Engineer: The target is the molybdopterin-guanine dinucleotide biosynthesis protein A-like protein from Metallosphaera.

Target sequence: MCRDSFDVIILAGGRSSRFGTDKCEFEIDGKTMLRRISEKFESPIIVTDKPRPVEGIHVIDSHKSGPLKAIEMGLEYVKEKRVFVTGCDFPFLSPKLVQNLCSKPEEVATTMYDGKIQPLLSCYSTNFLRSSIRRSRSLREIVYKAPSVYIAGYMEVYMWDPSLLTLLNVNRVSDLRDVKKSYWQTSICSNT

Starting minibinder sequence: MSLDQFIAIRITKEGGPEFSESLLRRALDRAFRRIRRHPDIREFTITLQEDGTRLRFRFRVDGEDLFVTIRQAPPGEPEDEE

Predicted structure:
């Protein structure tokens, strides 16, 4: 019996960090943000400017021509019918939510937070993403151009991640100040 | 109440034109304002159809249809549709 599965593309370009340094190398409780997200998946495709000390398929993006080109490069290594696309900004992403989004039949299964679609918290039909990536100016445009889109709201995210830390986009150190530490540590343990 | 207070939204494009992110956000905002009193809505389906300069969004909410029509406005038009 064949089971549904998906590939994961992690955008790990280190160029423009609001931290003043490479955001993917920023450490939370002794682990880099890149390690935290890459360890959640068995063999993620990591599109990066340089080799990183994490497990996965490394794709070197020496031109750094933006997220669409980076995703296009990663797509050459995708073998599954669905691909989840994310970045270092979501170090507390719930693998259960990812599995749920990638199980949806829509061409794009995304999340919405604060009234905005989250293209880097989204699962795509691999065939659709390949056909659209060269004809679009942004990931948001790709999502809205899709023939079908599934949008998981706050309540569905809560069902799969009661801490809601999946939705936490870490762009600066202050984003961590108001996070309840019990949720932070529980999600980090990942054995649950 | 946040626009994120829903379980899921499904969007199906029925032979309509491509649409911008801003147009979808305007349609969702108008729909959510009309159904804001239904916090336990689990999902609804959006079907897009174009009729001239107007885009008609069909939201299926708990077995009933809710229609929102948005005229394709020039850039810079206010988003307040109340």
């Amino acid at each position: 019996m064949c089971r549904d599965s998906f590939d994961v593309i992690i955008l790990a370009g280190g160029r423009s960090s609001r931290f003043g340094t490479d955001k993917c190398e920023f450490e939370i409780d002794g682990k880099t943000m890149l390690r935290r997200i890459s360890e959640k998946f068995e063999s993620p495709i990591i599109v990066t400017d340089k080799p990183r000390p994490v497990e996965g398929i490394h794709v070197i993006d020496s031109h750094k021509s933006g997220p669409l080109k980076a995703i296009e490069m990663g797509l050459e290594y995708v073998k599954e019918k669905r691909v989840f696309v994310t970045g270092c900004d979501f170090p507390f992403l719930s693998p259960k939510l990812v599995q749920n989004l990638c199980s949806k039949p829509e061409e794009v299964a995304t999340t919405m937070y604060d009234g905005k679609i989250q293209p880097l918290l989204s699962c795509y039909s691999t065939n659709f993403l390949r056909s659209s990536i060269r004809r679009s100016r942004s990931l948001r445009e790709i999502v809205y151009k899709a023939p079908s889109v599934y949008i998981a709201g706050y309540m569905e995210v809560y069902m799969w991640d009661p801490s809601l830390l999946t939705l936490l986009n870490v762009n600066r150190v202050s984003d961590l100040r108001d996070v309840k530490k019990s949720y932070w540590q529980t999600s980090i343990c990942s054995n649950t | 109440m946040s626009l994120d207070q829903f379980i899921a939204i499904r969007i199906t494009k029925e032979g309509g034109p491509e649409f911008s992110e801003s147009l979808l956000r305007r349609a969702l905002d108008r729909a959510f304002r009309r159904i804001r009193r239904h916090p336990d809505i689990r999902e609804f389906t959006i079907t897009l159809q174009e009729d001239g300069t107007r885009l008609r969004f069909r939201f299926r909410v708990d077995g009933e249809d809710l229609f929102v029509t948005i005229r394709q406005a020039p850039p810079g038009e206010p988003e307040d549709e109340e």

Analyst: Every structure and outcome here is a computed prediction, not a measurement.

Engineer: With Phe6 to Met, Glu18 to Tyr, Phe19 to Ile and Leu24 to Ile, does the binder become less sticky toward the target?

Analyst: Yes, it is predicted to be less sticky, so the start remains the baseline. There, binder Phe6 rests against target Met112, Ile151 and Gly153, Glu18 against target Lys145, and Phe19 and Leu24 against target Tyr144. The variant cannot be placed reliably, and no single mutation can take the blame.

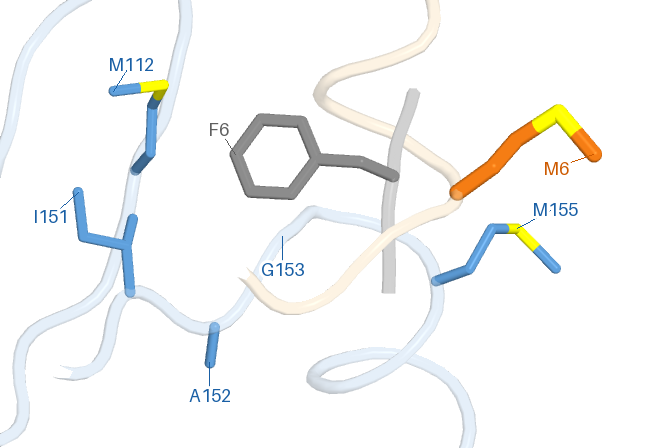
Binder Phe6 to Met near target Met112, Ile151 and Gly153, with the old side chain gray, the new one orange and target residues blue. Throughout, dashed lines are the polar contacts of just the one model drawn; a bond that most other predictions lack is treated as absent in the text.

Engineer: Should I expect Asp4 to Thr with Glu21 to Met to boost binding?

Analyst: No, expect a decline. Binder Asp4 hydrogen-bonds to the backbone of target Asp114 and Gly115, while binder Glu21 forms a salt bridge with target Arg140. Removing both carboxylates may cost these polar links, though the variant's placement is too uncertain to tell.

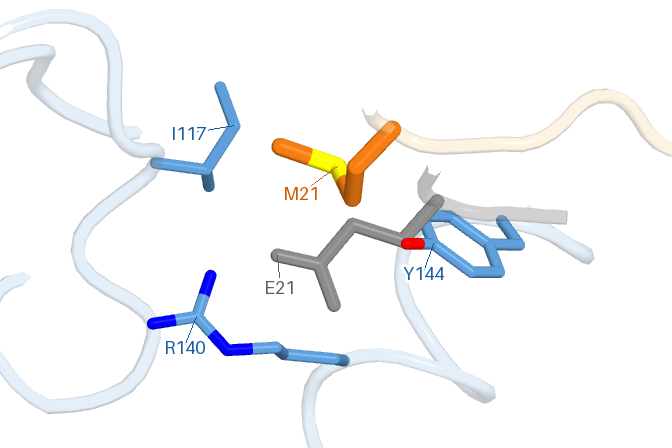
Binder Glu21 to Met, with target Ile117, Arg140 and Tyr144.

Engineer: Does Asp65 to Glu give better affinity than the baseline has?

Analyst: Yes, far better predicted affinity, and this becomes the baseline. Position 65, on the binder's fourth strand, has no persistent target contact with either side chain. Elsewhere, binder Leu3 and Lys13 gain packing against target Met112 and Ala146 respectively, and binder Glu21 loses its packing against target Arg140. These shifts don't readily explain so large a gain.

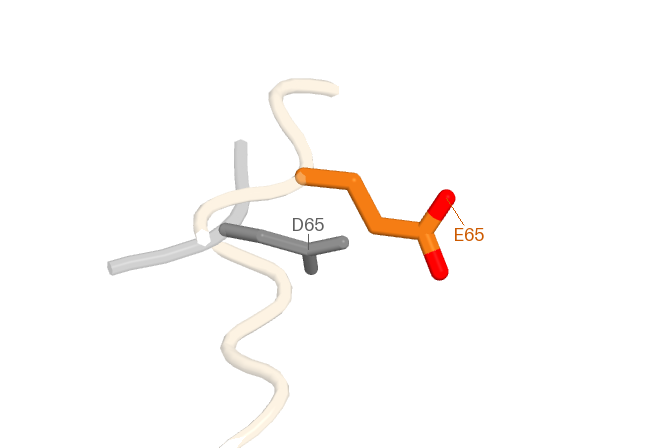
Binder Asp65 to Glu, with no target residue close enough to draw.

Engineer: I only have budget for variants that improve binding. Does Phe6 to Trp, Ala8 to Leu, Lys13 to Arg and Glu21 to Gln qualify?

Analyst: It doesn't; predicted binding drops sharply, leaving no dependable arrangement. In the baseline, binder Phe6 lies against target Met112, and Ala8 against target Tyr150. Binder Lys13 hydrogen-bonds to the backbone of target Tyr144 and Ala146, and Glu21 pairs with target Arg140. Added bulk or the lost negative charge could each contribute.

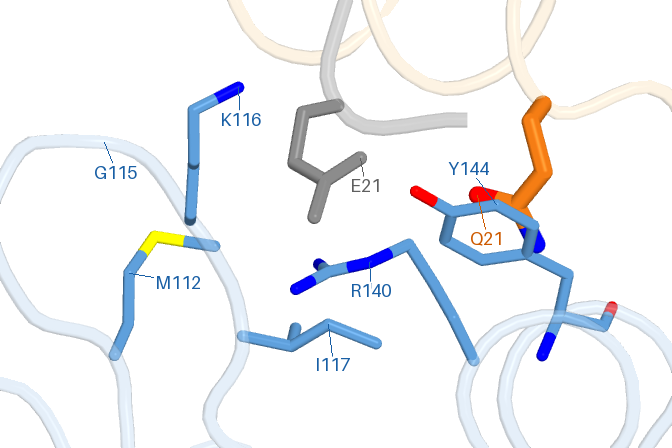
Binder Glu21 to Gln, laid onto the earlier design's pose, near target Lys116, Ile117, Arg140 and Tyr144.

Engineer: Combining Leu3 to Ala, Ile7 to Phe, Lys13 to Leu and Arg25 to Asn would impair recognition of the target. True?

Analyst: True, modelled recognition is impaired. Binder Phe7 adds packing against target Met155, Glu156 and Met159, and binder Phe6 gains backbone hydrogen bonds. But the shorter Ala3 only grazes target Met112 and Gly115, and Asn25 loses a faint contact. Leu13 keeps its backbone pairing with target Pro147 but, lacking lysine's amine, drops the bonds to target Tyr144 and Ala146. The losses seem to outweigh the gains.

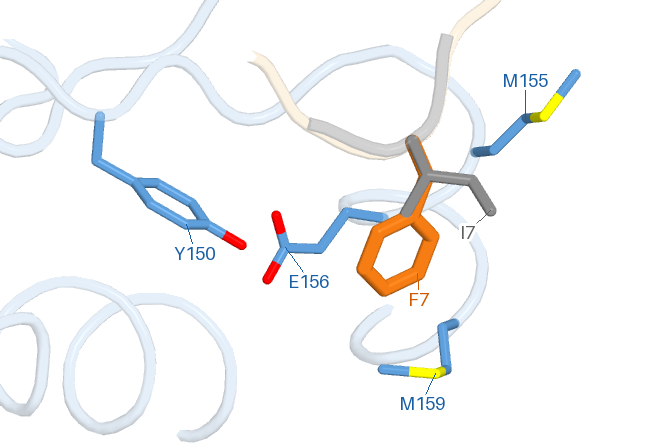
Binder Ile7 to Phe, with target Tyr150, Met155, Glu156 and Met159.

Engineer: With Gly16 to Asn, does the binder become less sticky?

Analyst: Yes, less sticky in the prediction. Neither residue in this binder loop holds a contact with the target, although binder Lys13 loses its packing against target Ala146. Replacing flexible glycine may shift the loop in this baseline, but the contacts give no firm explanation.

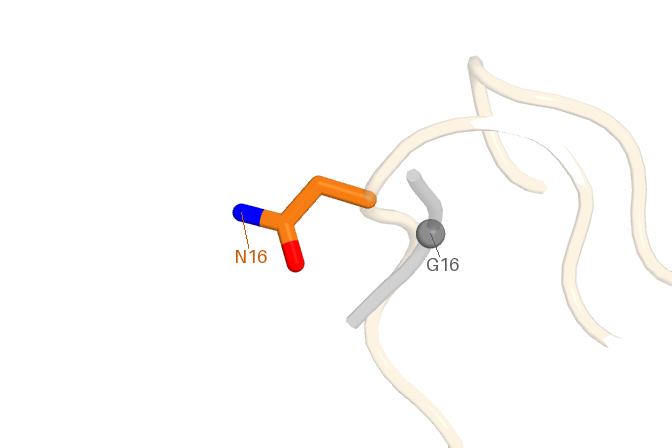
Binder Gly16 to Asn, with no target residue within drawing range.

Engineer: Should I expect a boost from Gly16 to Asn together with Phe19 to Val?

Analyst: No, expect a steep decline. Phe19, in the same binder loop, normally leans on target Tyr144, and the variant has no trustworthy placement. Since Asn16 alone costs less, valine probably adds to the damage.

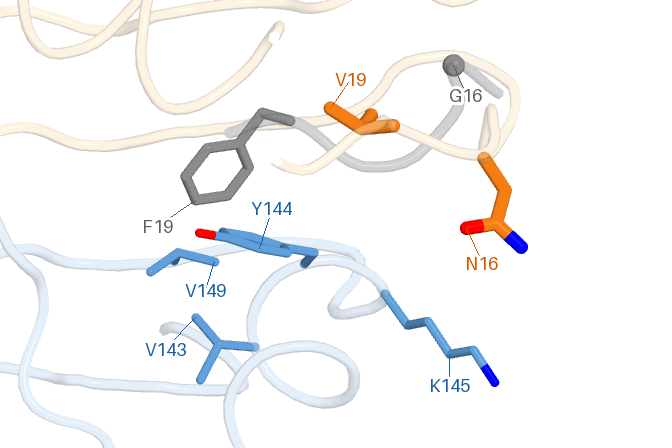
Binder Phe19 to Val and Gly16 to Asn, with target Val143, Tyr144, Lys145 and Val149.

Engineer: Does Thr12 to Leu improve on the baseline's affinity?

Analyst: No, computed affinity is poorer. Both side chains on the binder's first strand merely brush target Pro147 and Ser148, so the larger hydrophobic group buys no packing. Meanwhile, binder Leu3 and Lys13 lose their packing against target Met112 and Ala146. Threonine's preference for strands may help hold this segment in shape.

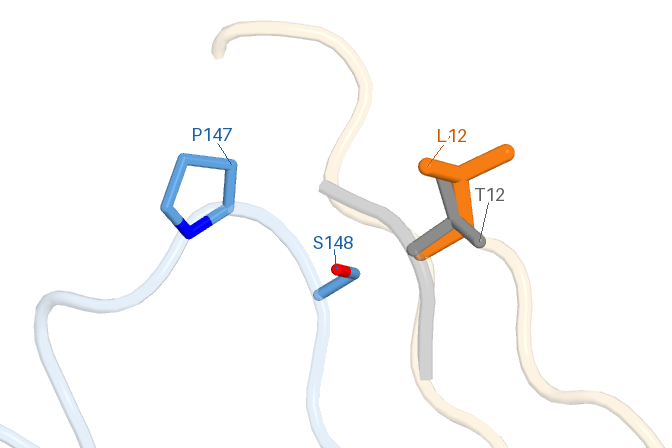
Binder Thr12 to Leu beside target Pro147 and Ser148.

Engineer: Does Phe19 to Val alone earn a place in my budget?

Analyst: It doesn't; predicted binding goes far down, and the binder's position becomes uncertain. This shows that valine is enough to cause a large loss. It is probably too short to fill phenylalanine's space beside target Tyr144.

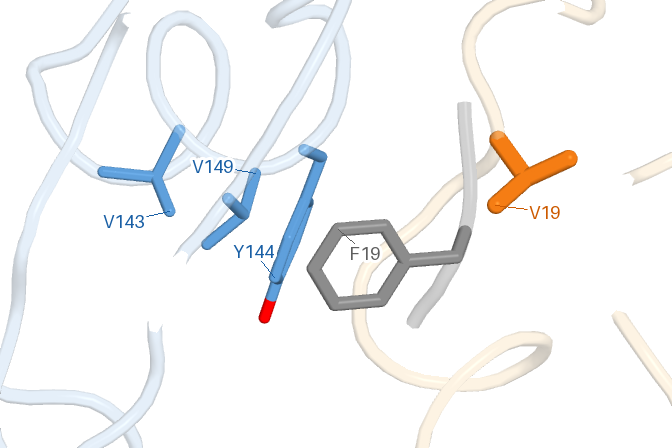
Binder Phe19 to Val, laid onto the earlier design's pose, with target Val143, Tyr144 and Val149.

Engineer: Ile9 to Leu would impair recognition. True?

Analyst: True, predicted recognition is severely impaired, with no reliable complex. Binder Ile9 pairs backbone to backbone with target Ile151 and also packs against it. Leucine is equally large but branches farther from the backbone, so isoleucine's shape and strand preference likely matter where the two strands meet.

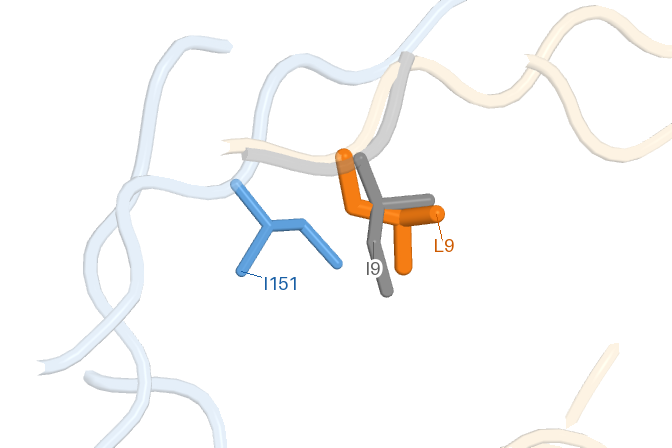
Binder Ile9 to Leu beside target Ile151.

Engineer: Does Asp4 to Glu make the binder less sticky?

Analyst: Yes, much less sticky, as modelled. Binder Asp4 packs against target Tyr113 and Asp114 and hydrogen-bonds to the target backbone at Asp114, Gly115 and Tyr154. Glu4 retains only the unfavorable closeness to the negative charge of target Asp114. With the loop arranged as in this baseline, the extra methylene apparently spoils the fit.

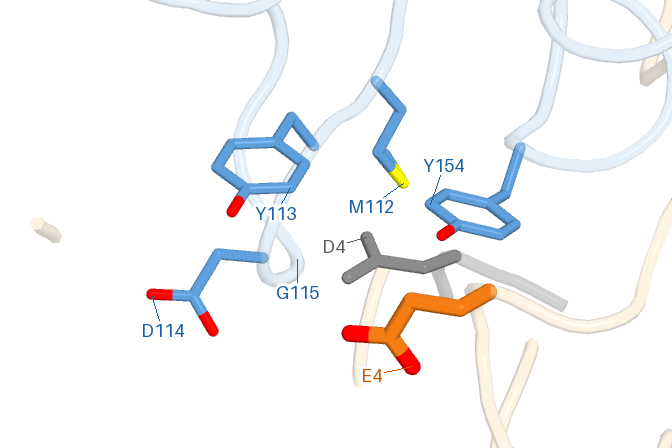
Binder Asp4 to Glu, with target Tyr113, Asp114, Gly115 and Tyr154.

Engineer: Should I expect Arg10 to Asn to boost binding?

Analyst: No, expect a large decline. From the binder's first strand, Arg10 forms a salt bridge with target Glu106 and lies against target Tyr150, despite the like charge of target Lys104 nearby. Short, neutral asparagine presumably replaces neither interaction, though the variant gives no dependable structure to inspect.

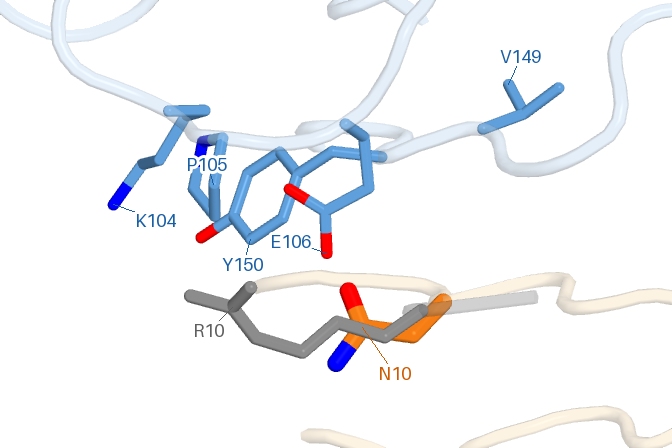
Binder Arg10 to Asn, with target Lys104, Glu106 and Tyr150.

Engineer: Does Gly16 to Asn with Ile41 to Arg give better affinity than the baseline?

Analyst: Yes, far better computed affinity, and both join Glu65 in the baseline. Neither loop position makes lasting target contact, before or after. Binder Ile7 gains packing against target Met159, and Leu24 against target Tyr144. Binder Arg10 escapes target Lys104 but loses some packing, and binder Lys13 loses a hydrogen bond. Since Asn16 alone is unfavorable, Arg41 or the combination seems responsible, for reasons the contacts leave unclear.

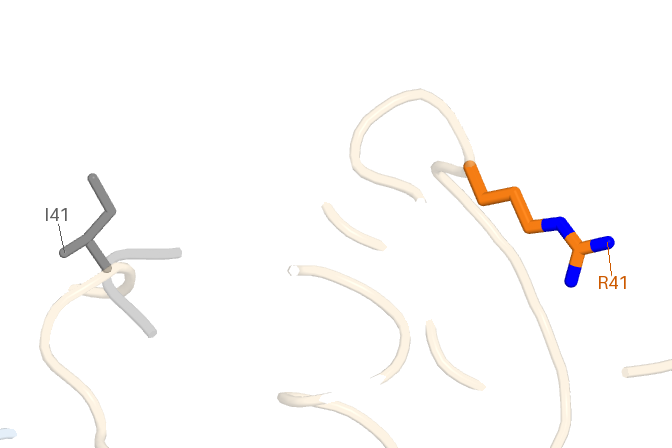
Binder Ile41 to Arg, with the old binder laid onto the new pose and no target residue close enough to draw.

Engineer: Does a variant with Phe6 to Ile, Ile9 to Ser, Arg10 to Gln and Phe19 to Arg qualify for my budget?

Analyst: It doesn't; modelled binding falls steeply, and no convincing placement emerges. Binder Phe6 and Phe19 have little or no target contact in this baseline, whereas Ile9 pairs with target Ile151 and Arg10 with target Glu106. The two strand mutations are plausible culprits, but neither is isolated here.

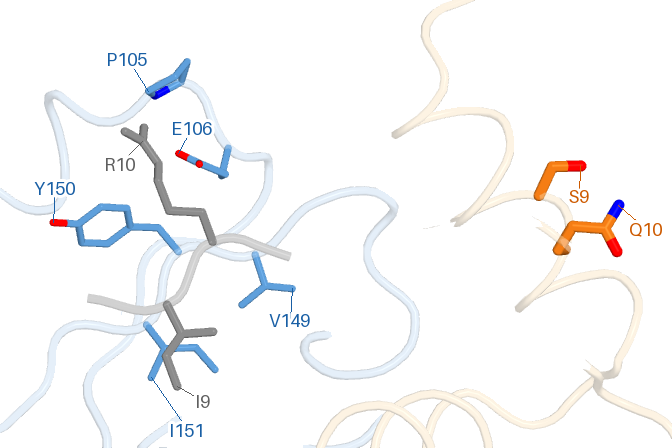
Binder Arg10 to Gln and Ile9 to Ser, laid onto the earlier design's pose, with target Glu106, Tyr150 and Ile151.

Engineer: Together, Asp4 to Glu, Ile7 to Phe, Ala8 to Asn and Leu24 to Phe would impair recognition. True?

Analyst: Not true; predicted recognition improves, and all four enter the baseline. Binder Asn8 keeps alanine's contact with target Tyr150 and adds hydrogen bonds to target Glu156 and the Gly153 backbone. Phe24, like leucine, rests against target Tyr144, while Phe7 loses isoleucine's packing and its backbone bond to target Gly153. Glu4 moves from target Tyr154 to Met112, as binder Gln5 takes up target Tyr154 and binder Met1 meets target Met155. That rearrangement may be why Glu4 is tolerated now, but the credit belongs to the set.

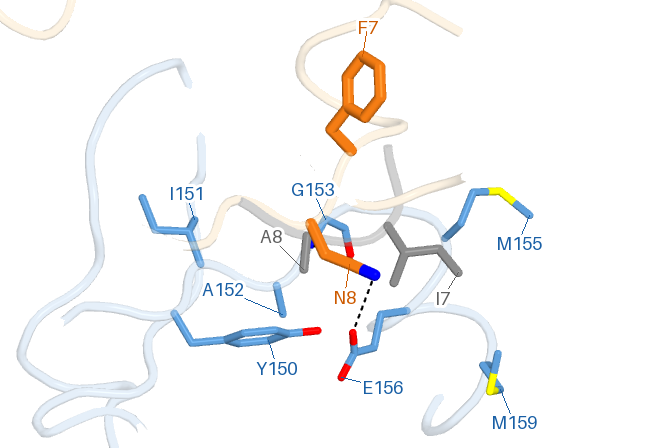
Binder Ala8 to Asn and Ile7 to Phe, with target Tyr150, Ile151, Gly153 and Glu156.

Engineer: With Phe7 to Asn and Ile9 to Arg, does the binder become less sticky?

Analyst: Yes, far less sticky by prediction, with its position unresolved. Binder Phe7 only skims target Ile151 and Gly153, but Ile9 both pairs with and packs against target Ile151. A long, charged arginine probably suits that hydrophobic spot poorly, although Asn7 may contribute.

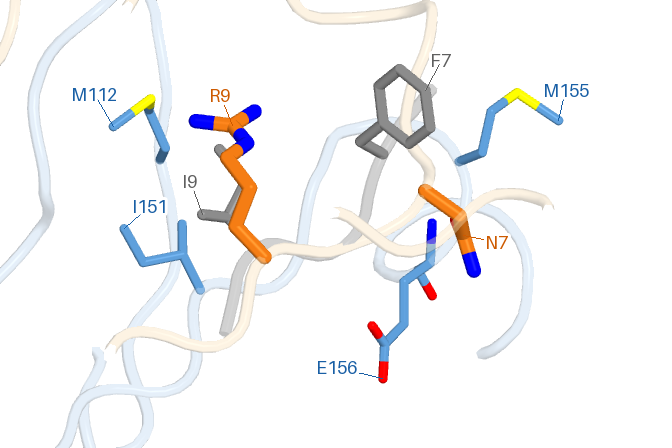
Binder Ile9 to Arg and Phe7 to Asn, with target Met112, Ile151, Met155 and Glu156.

Engineer: Should I expect Phe19 to Met with Glu21 to Tyr to boost binding?

Analyst: No, expect about the same, so the baseline stands. Binder Met19 touches target Tyr144 more lightly than phenylalanine does. Tyr21, on the binder's first helix, still packs against that tyrosine but gives up glutamate's hydrogen bond to it and the salt bridge with target Arg140. New bonds from binder Tyr21 and Lys13 to the backbone of target Gly115 and Lys145, respectively, may compensate.

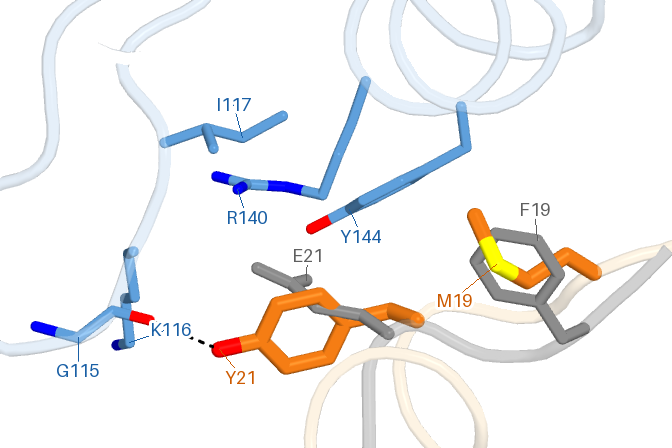
Binder Glu21 to Tyr and Phe19 to Met, with target Gly115, Arg140 and Tyr144.

Engineer: Which design comes out best overall?

Analyst: The one carrying Asp4 to Glu, Ile7 to Phe, Ala8 to Asn, Gly16 to Asn, Leu24 to Phe, Ile41 to Arg and Asp65 to Glu. It is predicted to bind far better than the start, with a confidently modelled interface.

Final sequence: MSLEQFFNIRITKEGNPEFSESLFRRALDRAFRRIRRHPDRREFTITLQEDGTRLRFRFRVDGEELFVTIRQAPPGEPEDEE

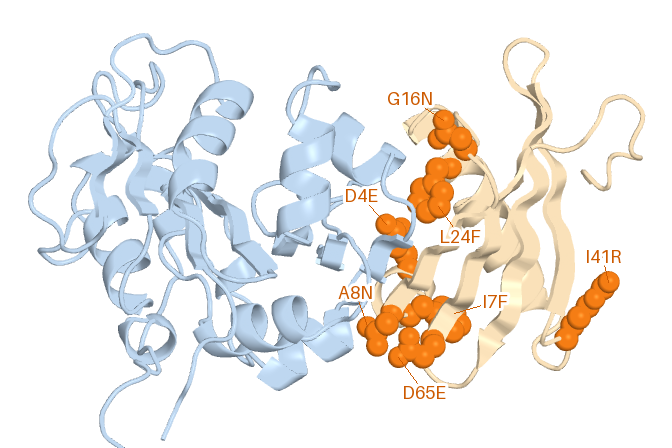
The whole final complex, with the target pale blue, the binder pale orange and side chains that differ from the start as orange spheres.

Engineer: What does this target want from a binder?

Analyst: The predictions favor a binder strand whose positions 9, 11 and 13 pair with the backbone of target Ile151, Val149 and Pro147. Single mutations support isoleucine at 9 and a long, positive arginine at 10, reaching target Glu106 and Tyr150. Hydrogen-bonding side chains at binder 8 and 13, asparagine and lysine, also look useful, though that evidence comes from combinations.

Around target Tyr144, they favor sizeable hydrophobic residues at binder 19 and 24, with glutamate at 21 pairing with target Arg140; methionine at 19 with tyrosine at 21 does about as well. Binder Glu65 and the Asn16 and Arg41 pair help without steady target contact, while Glu4 and Asn16 are each unfavorable alone. Avoid valine at binder 19, leucine at 9 or 12 and a short, neutral residue at 10, and be wary of anything polar or charged at 9.